# Interface mutations in an antibody Fv against a WGR domain-containing protein

The antibody covers a mixed surface on a bacterial WGR domain-containing protein, where strands and loops meet a helical segment and hydrophobic side chains lie beside charged ones. All structures and binding outcomes here are computed, not measured.

Target sequence: MICLKTAYLECRIPERNRAAFYSLIAGRDLFGLILIRHWGRIGTRGQPKLRHRYTSESELMKDFQRVLKKRLRHRYRVRRSLNHEANHSNLNPYPGNSISEHRC

Starting design: VH: QVQLQQSGAEVKKPGESLKISCEASGYIFTSYFIGWVRQMPGKGLEWMGIIDPRNGGKRYSPPFQGQVTITADRSITTAYLEWSSLKASDTAMYYCARVRIYDGTWLLDPWGQGTLVTVSS VL: DIQMTQSPDSLAVSLGERATINCESSQTLLFLLLNKNSLAWYQQKPGQPPKLLISWADRRFSGVPDRFSGSGSGTSFTLTISSLQAEDVAVYYCQQNLRLPWTFGQGTRLEIK

Co-folded model of the target and the binder:
């Protein structure tokens, strides 16, 4: 899978015993455009990944931004992100793992 | 080194079955898709289809849907192309190729050496 | 499905001269999120499997001589060999990889004049 945009977020509220993660990946595989959501308690495997297909690049990115904005409103903070367009400094090889959406 | 080794040339008669192979080495087989390409005598390249060796998920180009079967066996790192009943029009060179991601796009690299299939009465 | 048409079907070019091969797609090959055209060029020498020359319309693959260059955008693309060498005798194919099924042009046969 080719990752187009990713965000890894965490929500840590110690006084409420809250330690949650949220992983958001907008990508392209050989079958089309996909959004992958994965969440749970930090240090656990979390919930099963939720996958959504798109036929439009704009609809994929619209949903990516909508989900991201919702998590930020629920006190998540971005810990890591990748933007394929924003991270081009030179023409470097993209990492070669074509099968793993979580390997972005 | 990454290699795709295809099975040897075949001479068949119409109506016979055939299964040709593409054995992969030098990389993690389940990390990359395998594609198949036909080249009829004196003609250009035709995309046939692709397989995900992890789960057997596959997709055919429309002219090949229902005409040929693409499979893979992860235990021996091998992809297959199979006909249940060959036609004279199946006479062609058949290539397998590894589908690789590079710089955010898909590449066919490397290619197998090809398998010549001749179907005649 | 996206159709790919090459021109000419064949050409003969003198050693050291420029060769130009054109490719047209029935639909735009622009992948908007990356602002790049999803087109590759392959070379097939006599008796050999194809090998990759160019990705993203204009990016030479590793080990490809710098006399090979690609250009174009949208639906119209060009492969140029700036100074033809004897080892460049081959059939050249453009290929779209924007959307399955992937499709090739019919090929352009290049010979020494």
């Amino acid at each position: 899978m080719i990752c187009l945009k990713t965000a890894y977020l965490e929500c840590r509220i110690p006084e409420r015993n809250r330690a949650a993660f949220y992983s958001l990946i907008a990508g392209r595989d050989l079958f089309g455009l996909i959004l992958i959501r994965h969440w749970g308690r930090i240090g656990t495997r979390g919930q099963p990944k939720l996958r959504h297909r798109y036929t439009s690049e704009s609809e994929l990115m619209k949903d990516f931004q909508r989900v991201l904005k919702k998590r930020l409103r629920h006190r998540y903070r971005v810990r890591r992100s990748l933007n394929h367009e924003a991270n081009h400094s030179n023409l470097n090889p993209y990492p070669g793992n074509s099968i793993s959406e979580h390997r972005c | 080194q990454v290699q795709l080794q295809q099975s040897g040339a075949e001479v068949k008669k119409p109506g016979e079955s055939l299964k040709i192979s593409c054995e992969a080495s030098g990389y993690i087989f389940t990390s990359y898709f395998i594609g198949w390409v036909r080249q009829m005598p004196g003609k250009g390249l035709e995309w046939m289809g692709i397989i995900d060796p992890r789960n057997g998920g596959k997709r055919y180009s429309p002219p090949f849907q229902g005409q040929v079967t693409i499979t893979a066996d992860r235990s021996i790192t091998t992809a297959y192309l199979e006909w249940s009943s060959l036609k004279a029009s199946d006479t062609a060179m058949y290539y397998c190729a590894r589908v690789r991601i590079y710089d955010g796009t898909w590449l066919l690299d490397p290619w197998g050496q090809g398998t010549l299939v001749t179907v005649s009465s | 499905d996206i159709q790919m048409t090459q021109s000419p079907d064949s050409l003969a070019v003198s050693l050291g001269e420029r060769a130009t091969i054109n490719c047209e797609s029935s639909q735009t090959l622009l992948f908007l999120l990356l602002n790049k055209n999803s087109l590759a060029w392959y070379q097939q020498k006599p008796g050999q499997p194809p090998k990759l020359l160019i990705s993203w319309a204009d990016r030479r693959f590793s080990g490809v001589p710098d006399r090979f260059s690609g250009s174009g955008s949208g639906t119209s693309f060009t492969l140029t060999i700036s100074s033809l060498q004897a080892e460049d005798v081959a059939v050249y194919y453009c290929q779209q990889n924007l959307r399955l099924p992937w499709t090739f042009g019919q090929g352009t046969r290049l010979e020494i004049k």

H: and L: mark the binder's heavy and light chains, each numbered sequentially, and target residues have no prefix. Each trial is made from, and compared with, the running best, initially the starting design. Mutations come in pairs, so their separate effects are uncertain.

## 1. H:F33M and L:L33G

H:F33 in CDR-H1 rests against L30 and I99. L:L33 in CDR-L1 lies against E57 and M61, with a backbone hydrogen bond to E57. The prediction for this pair is greatly reduced binding.

Methionine keeps the phenylalanine's partners, while glycine retains only the hydrogen bond. The binder moves, and L:L34 leaves L4. Stripping a hydrophobic side chain from the target's helix is a plausible cost.

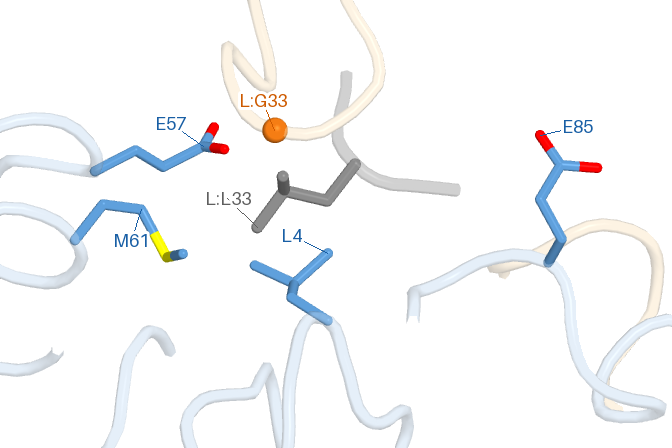
L:L33G near L4, E57, M61 and E85, with the old side chain in gray, the new in orange and target residues in blue. Only one of the repeated predictions is pictured each time, with dashes for its possible hydrogen bonds; the text counts only contacts that most of the models share.

## 2. H:D103M and L:F31Y

H:D103 in CDR-H3 has no lasting target contact, whereas L:F31 in CDR-L1 sits among L4, R28, L33 and E57. The variant is dropped, with far weaker predicted binding.

No reliable complex emerges, so the cause is unclear. Tyrosine's added hydroxyl may fit poorly in this partly hydrophobic site.

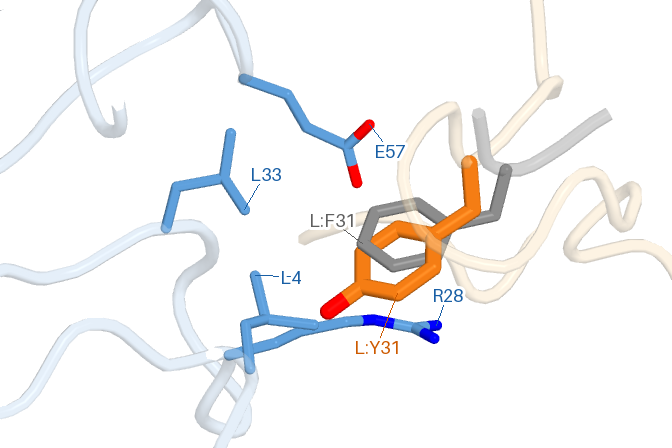
L:F31Y with L4, R28, L33 and E57.

## 3. H:R54Y and H:I101V

H:R54 in CDR-H2 grazes I99, and H:I101 in CDR-H3 presses against M1 and I2. Here the mutations lower predicted binding.

Tyrosine settles against I99, but the shorter valine reaches only I2, and H:S31 loses its backbone hydrogen bond to S98. The reduced cover of the target's hydrophobic N-terminus may outweigh the new contact.

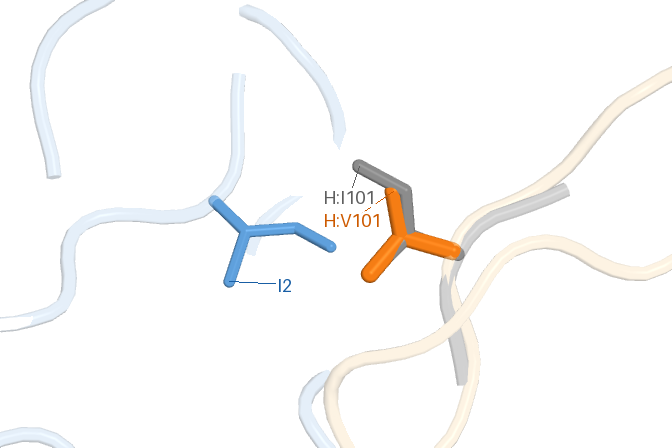
H:I101V beside I2, with the old binder superposed on the new pose.

## 4. L:F31N and L:S38W

Both sites are in CDR-L1, where L:F31 contacts L4, R28, L33 and E57, and L:S38 brushes R28. Together the mutations are predicted to reduce binding sharply.

Asparagine hydrogen-bonds to E57 but gives up the ring's packing, while tryptophan meets I2 and R28. L:L32 and L:L33 lose their backbone bonds to E57, suggesting that a small polar residue at L:31, or added bulk at L:38, unsettles the loop.

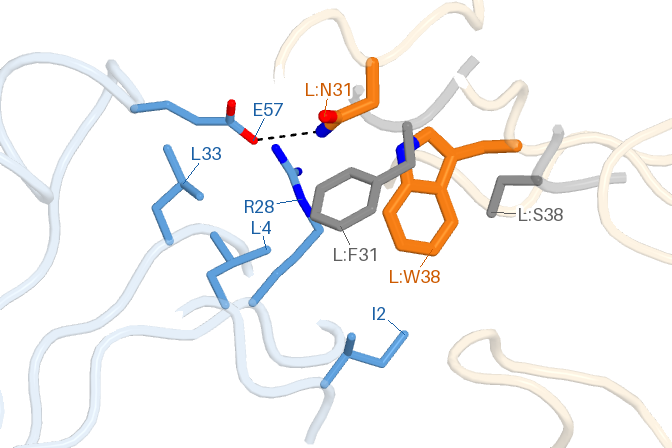
L:F31N and L:S38W with I2, L4, R28, L33 and E57.

## 5. H:D103T and L:L98F

H:D103 makes no consistent contact, and L:L98 in CDR-L3 hydrogen-bonds to R28 through its backbone. This variant is set aside, as it is expected to bind worse.

Threonine only skims N92 and P93. Phenylalanine lies loosely near R28, D29 and G32 without the hydrogen bond, perhaps because its ring displaces the backbone. L:L100 gains a backbone bond with L30, but H:I101 leaves M1 and I2.

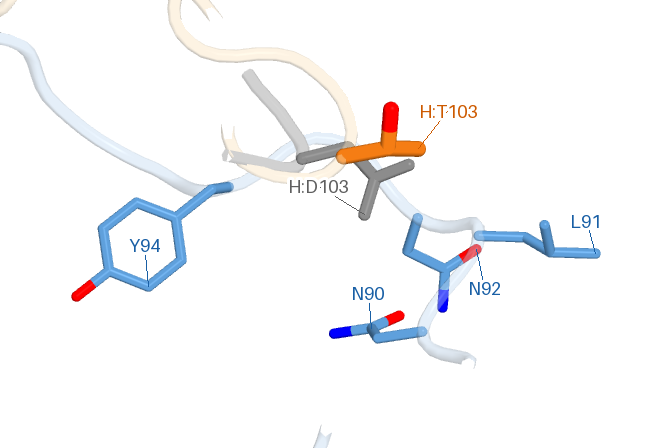
H:D103T near N90, L91, N92 and Y94.

## 6. H:Y32W and H:G104E

H:Y32 in CDR-H1 lies against G96 and hydrogen-bonds to its backbone. H:G104 in CDR-H3 lightly touches I2 and H84. Here modelled binding falls steeply.

The complex cannot be placed with confidence, leaving no contacts to interpret. Tryptophan lacks the tyrosine hydroxyl and glutamate would bring a charge near the hydrophobic I2, so either could contribute.

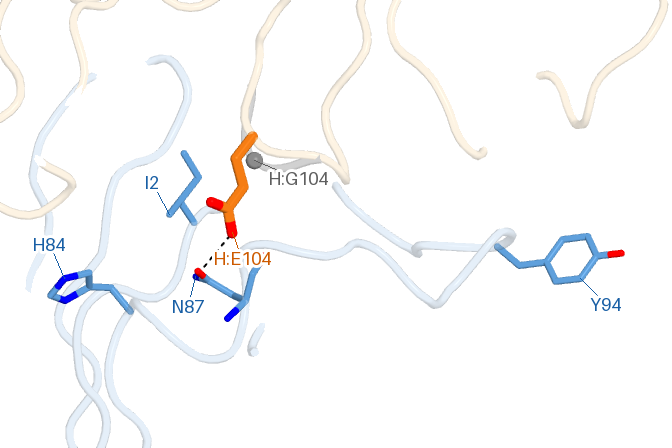
H:G104E with I2, H84, N87 and Y94.

## 7. H:R59E and L:R59A

H:R59 in CDR-H2 leans on the target's F31, while L:R59 in CDR-L2 has no stable partner on the target. The predicted result is reduced binding.

Glutamate still meets F31, and alanine makes no steady contact. The binder repositions, gaining contacts through CDR-L3 but losing those of H:I101 with M1 and L:L34 with L4. Arginine may suit the F31 ring better than an acid does, though the contacts do not settle this.

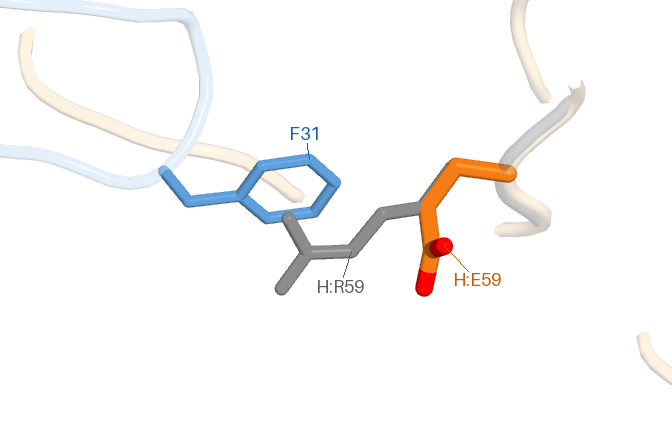
H:R59E beside F31, with the old binder superposed on the new pose.

## 8. L:S38K and L:L98F

Both residues face R28: L:S38 touches it lightly, and L:L98 makes a backbone hydrogen bond to it. The variant is discarded, with much poorer predicted binding.

No dependable pose is found. Lysine would put a positive charge beside R28, which may compound the loss of the backbone bond seen with L:L98F in trial 5.

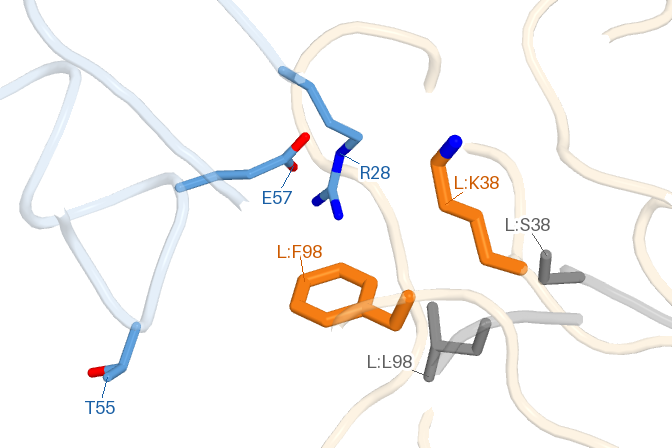
L:L98F and L:S38K near R28, T55 and E57.

## 9. H:S31Y and L:L98Y

H:S31 in CDR-H1 makes a backbone hydrogen bond to S98, as L:L98 does to R28. Here computed binding declines.

Both bonds disappear as the binder shifts. H:Y31 finds no lasting partner, L:Y98 only grazes R28, G32 and L33, and L:F31 leaves L4. As in trial 5, an aromatic ring at L:98 appears to interfere with the backbone's approach to R28.

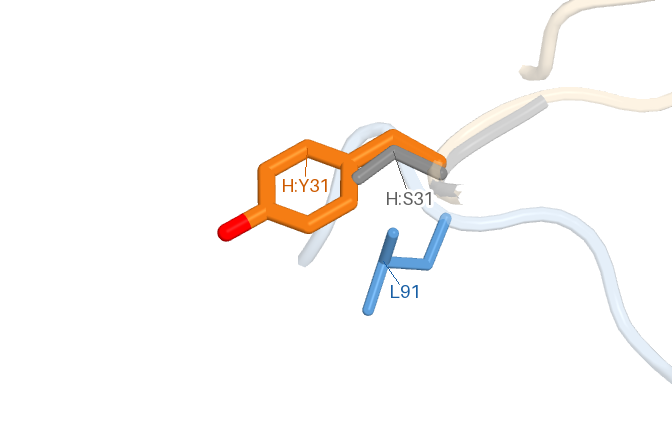
H:S31Y near L91, with the old binder superposed on the new pose.

## 10. H:R54F and H:G104S

Both residues make only glancing contacts, H:R54 with I99 and H:G104 with I2 and H84. The prediction is essentially unchanged binding, and the running best stands.

Phenylalanine brushes R103 and serine brushes I2 and R28, so neither adds firm packing. The bond from H:S31 to S98 is lost with little effect, suggesting that it does not by itself explain the earlier declines.

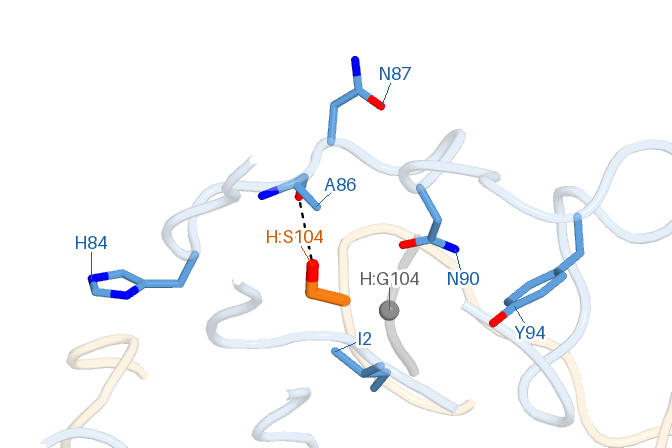
H:G104S with I2, H84, A86, N87, N90 and Y94.

## 11. H:F33W and H:R59L

H:F33 contacts L30 and I99, and H:R59 contacts the target's F31. The variant is not kept, since its predicted binding is weaker.

Tryptophan holds L30 but loses I99, and leucine stays against F31. The binder reorients, parting H:I101 from M1 and H:Y102 from P93. The larger ring may fit less well beside L30, although the lost arginine could also matter.

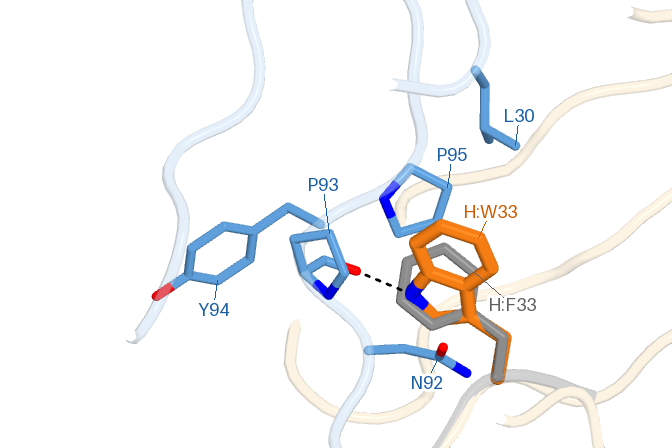
H:F33W near L30, N92, P93, Y94 and P95, with the old binder superposed on the new pose.

## 12. L:L32Q and L:L33I

These CDR-L1 neighbours both lie against E57 and hydrogen-bond to it through their backbones, and L:L33 also reaches M61. Here predicted binding rises, and the variant becomes the running best.

Both residues keep these interactions, and isoleucine adds L4. Its branched side chain may fill the space between strand and helix better, while glutamine offers a more polar neighbour for E57. Elsewhere, CDR-H1 gains contacts along N97 to I99, and H:Y102 leaves P93.

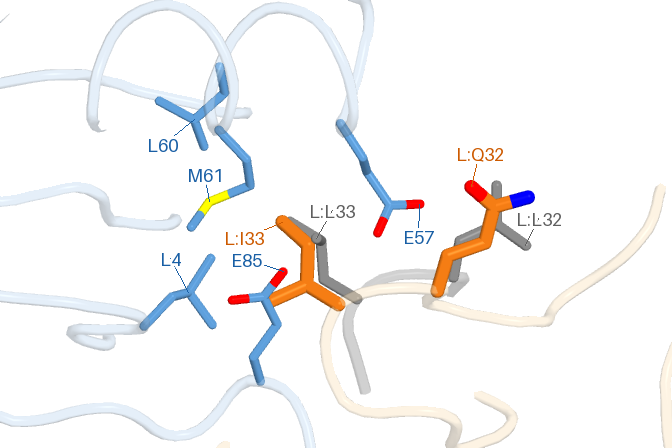
L:L33I and L:L32Q with L4, E57, L60, M61 and E85.

## 13. H:P53Y and H:W106E

H:P53 in CDR-H2 rests on I99, and H:W106 in CDR-H3 spreads across I2, R28, D29 and L30. The pair is predicted to reduce binding greatly.

Glutamate forms a salt bridge with R28 and keeps L30, but loses I2 and D29. Tyrosine has no stable contact, and H:S31 detaches from N97 to I99 as the binder moves. The charge pair probably cannot replace the ring's broad packing.

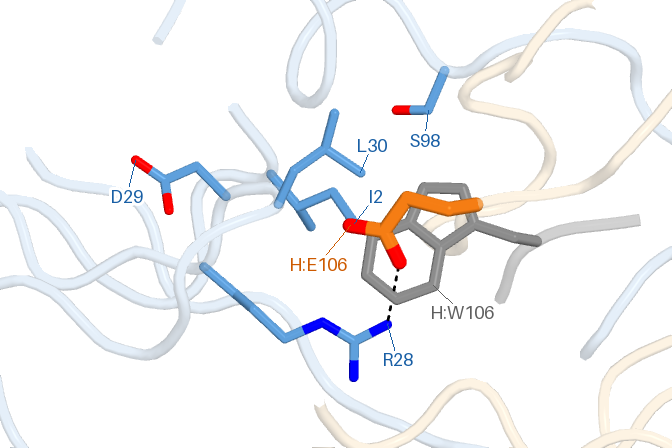
H:W106E with I2, R28, D29, L30 and S98.

## 14. H:G104M and H:W106Y

Within CDR-H3, H:G104 now skims I2 and R28, while H:W106 covers I2, R28, D29 and L30. The variant is expected to bind better and is kept as the running best, still carrying L:L32Q and L:L33I.

Methionine nestles against I2 and H84. Tyrosine retains I2, D29 and L30 and hydrogen-bonds to the R28 backbone. In the adjusted pose, L:S38 bonds to R28 and L:I33 makes a backbone bond with A86, while CDR-H1 gives up contacts with N97 and I99. Added hydrophobic cover and new hydrogen bonds probably both help.

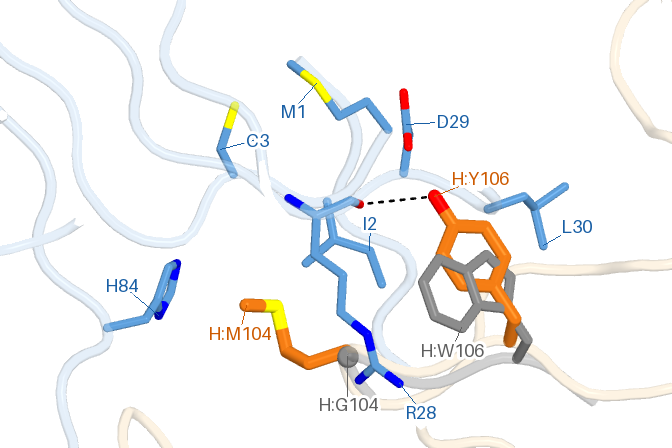
H:W106Y and H:G104M with I2, R28, D29, L30 and H84, the old binder superposed on the new pose.

## 15. H:Y32H and L:N35D

H:Y32 now has no persistent target contact, and L:N35 in CDR-L1 just reaches A86. Here predicted binding drops sharply.

No credible complex is obtained, and such sparse original contacts do not explain why. Aspartate might be repelled by the acidic E85, next to A86, or either mutation might disturb its own loop.

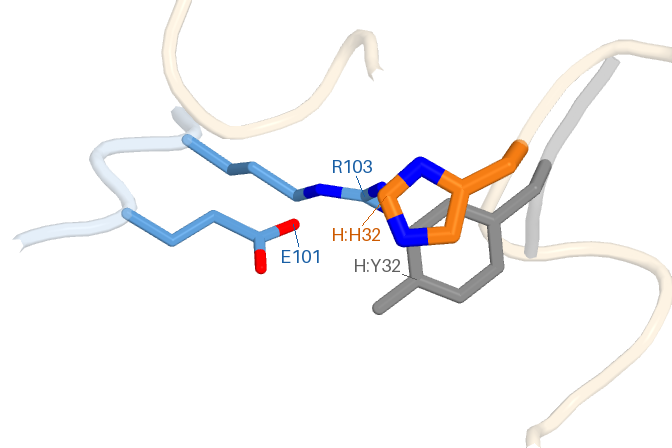
H:Y32H near E101 and R103, with the variant superposed on the earlier design's pose.

## 16. H:Y106E and L:N35R

H:Y106 lies across I2, D29 and L30 and bonds to the R28 backbone, while L:N35 grazes A86. The computed outcome is much weaker binding.

Glutamate again pairs with R28 and contacts only L30 besides, and arginine finds no steady partner. L:S38 and L:N97 lose their hydrogen bonds to R28, and H:V99 leaves L30. The salt bridge seems a poor exchange for the ring and the bonds around it.

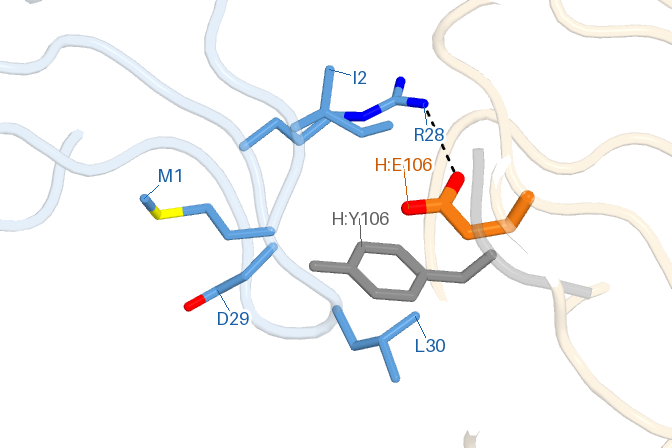
H:Y106E with M1, I2, R28, D29 and L30.

## 17. H:S31H and H:Y106D

H:S31 no longer holds the target, whereas H:Y106 engages I2, D29, L30 and the R28 backbone. The variant is dropped, as it is predicted to bind far worse.

Histidine only brushes N97 to S100 and H102. Aspartate keeps just L30, with no salt bridge, and the displaced binder loses the bonds from L:S38 to R28 and L:I33 to A86. A short acid next to D29 is probably a poor substitute for an aromatic face.

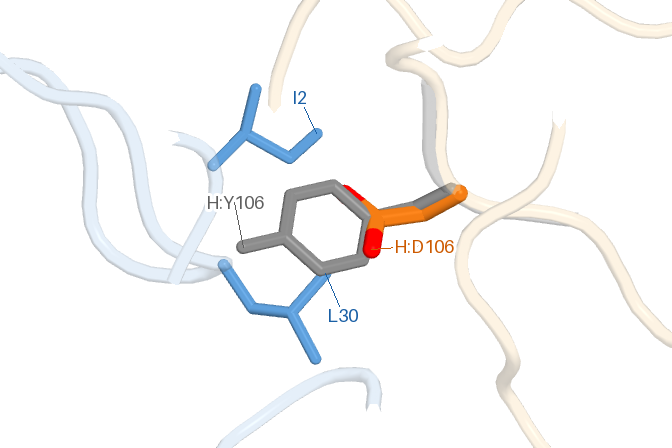
H:Y106D beside I2 and L30, with the old binder superposed on the new pose.

## What the predictions favor

The overall best is the trial 14 design, carrying L:L32Q, L:L33I, H:G104M and H:W106Y. Its modelled interface is confident, and its predicted binding is far better than that of the starting design.

Final design: VH: QVQLQQSGAEVKKPGESLKISCEASGYIFTSYFIGWVRQMPGKGLEWMGIIDPRNGGKRYSPPFQGQVTITADRSITTAYLEWSSLKASDTAMYYCARVRIYDMTYLLDPWGQGTLVTVSS VL: DIQMTQSPDSLAVSLGERATINCESSQTLLFQILNKNSLAWYQQKPGQPPKLLISWADRRFSGVPDRFSGSGSGTSFTLTISSLQAEDVAVYYCQQNLRLPWTFGQGTRLEIK

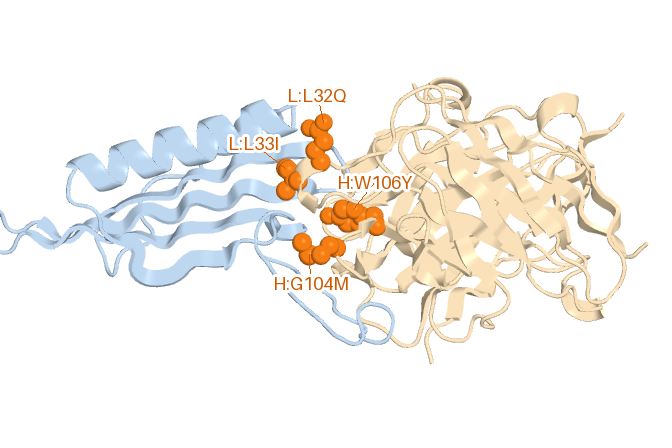
The final complex, with the target in pale blue, the binder in pale orange and side chains that differ from the start as orange spheres.

The predictions favor broad hydrophobic cover of I2, L30 and the target's F31. An aromatic residue at H:106 spans I2 and L30, with tyrosine also bonding to the R28 backbone. Isoleucine at H:101 and methionine at H:104 cover the N-terminus and H84, while H:F33, H:I50, H:V99 and L:W102 surround L30. H:R59 and L:L100 meet F31.

Between strand and helix, the favored residues are phenylalanine at L:31 and aliphatic side chains at L:33 and L:34, which together cover L4 and M61. The charged target residues appear best served by hydrogen bonds from neutral groups: the L:32 and L:33 backbones for E57, and L:S38 and the L:97 and L:98 backbones for R28.

With the caveat that every mutation has a partner, the predictions argue most consistently against acids at H:106, even when a salt bridge forms, and against aromatic rings at L:98. They also disfavor large side chains at L:38, glycine at L:33, and replacing L:F31, H:Y32, H:F33 or H:R59 with the residues tried.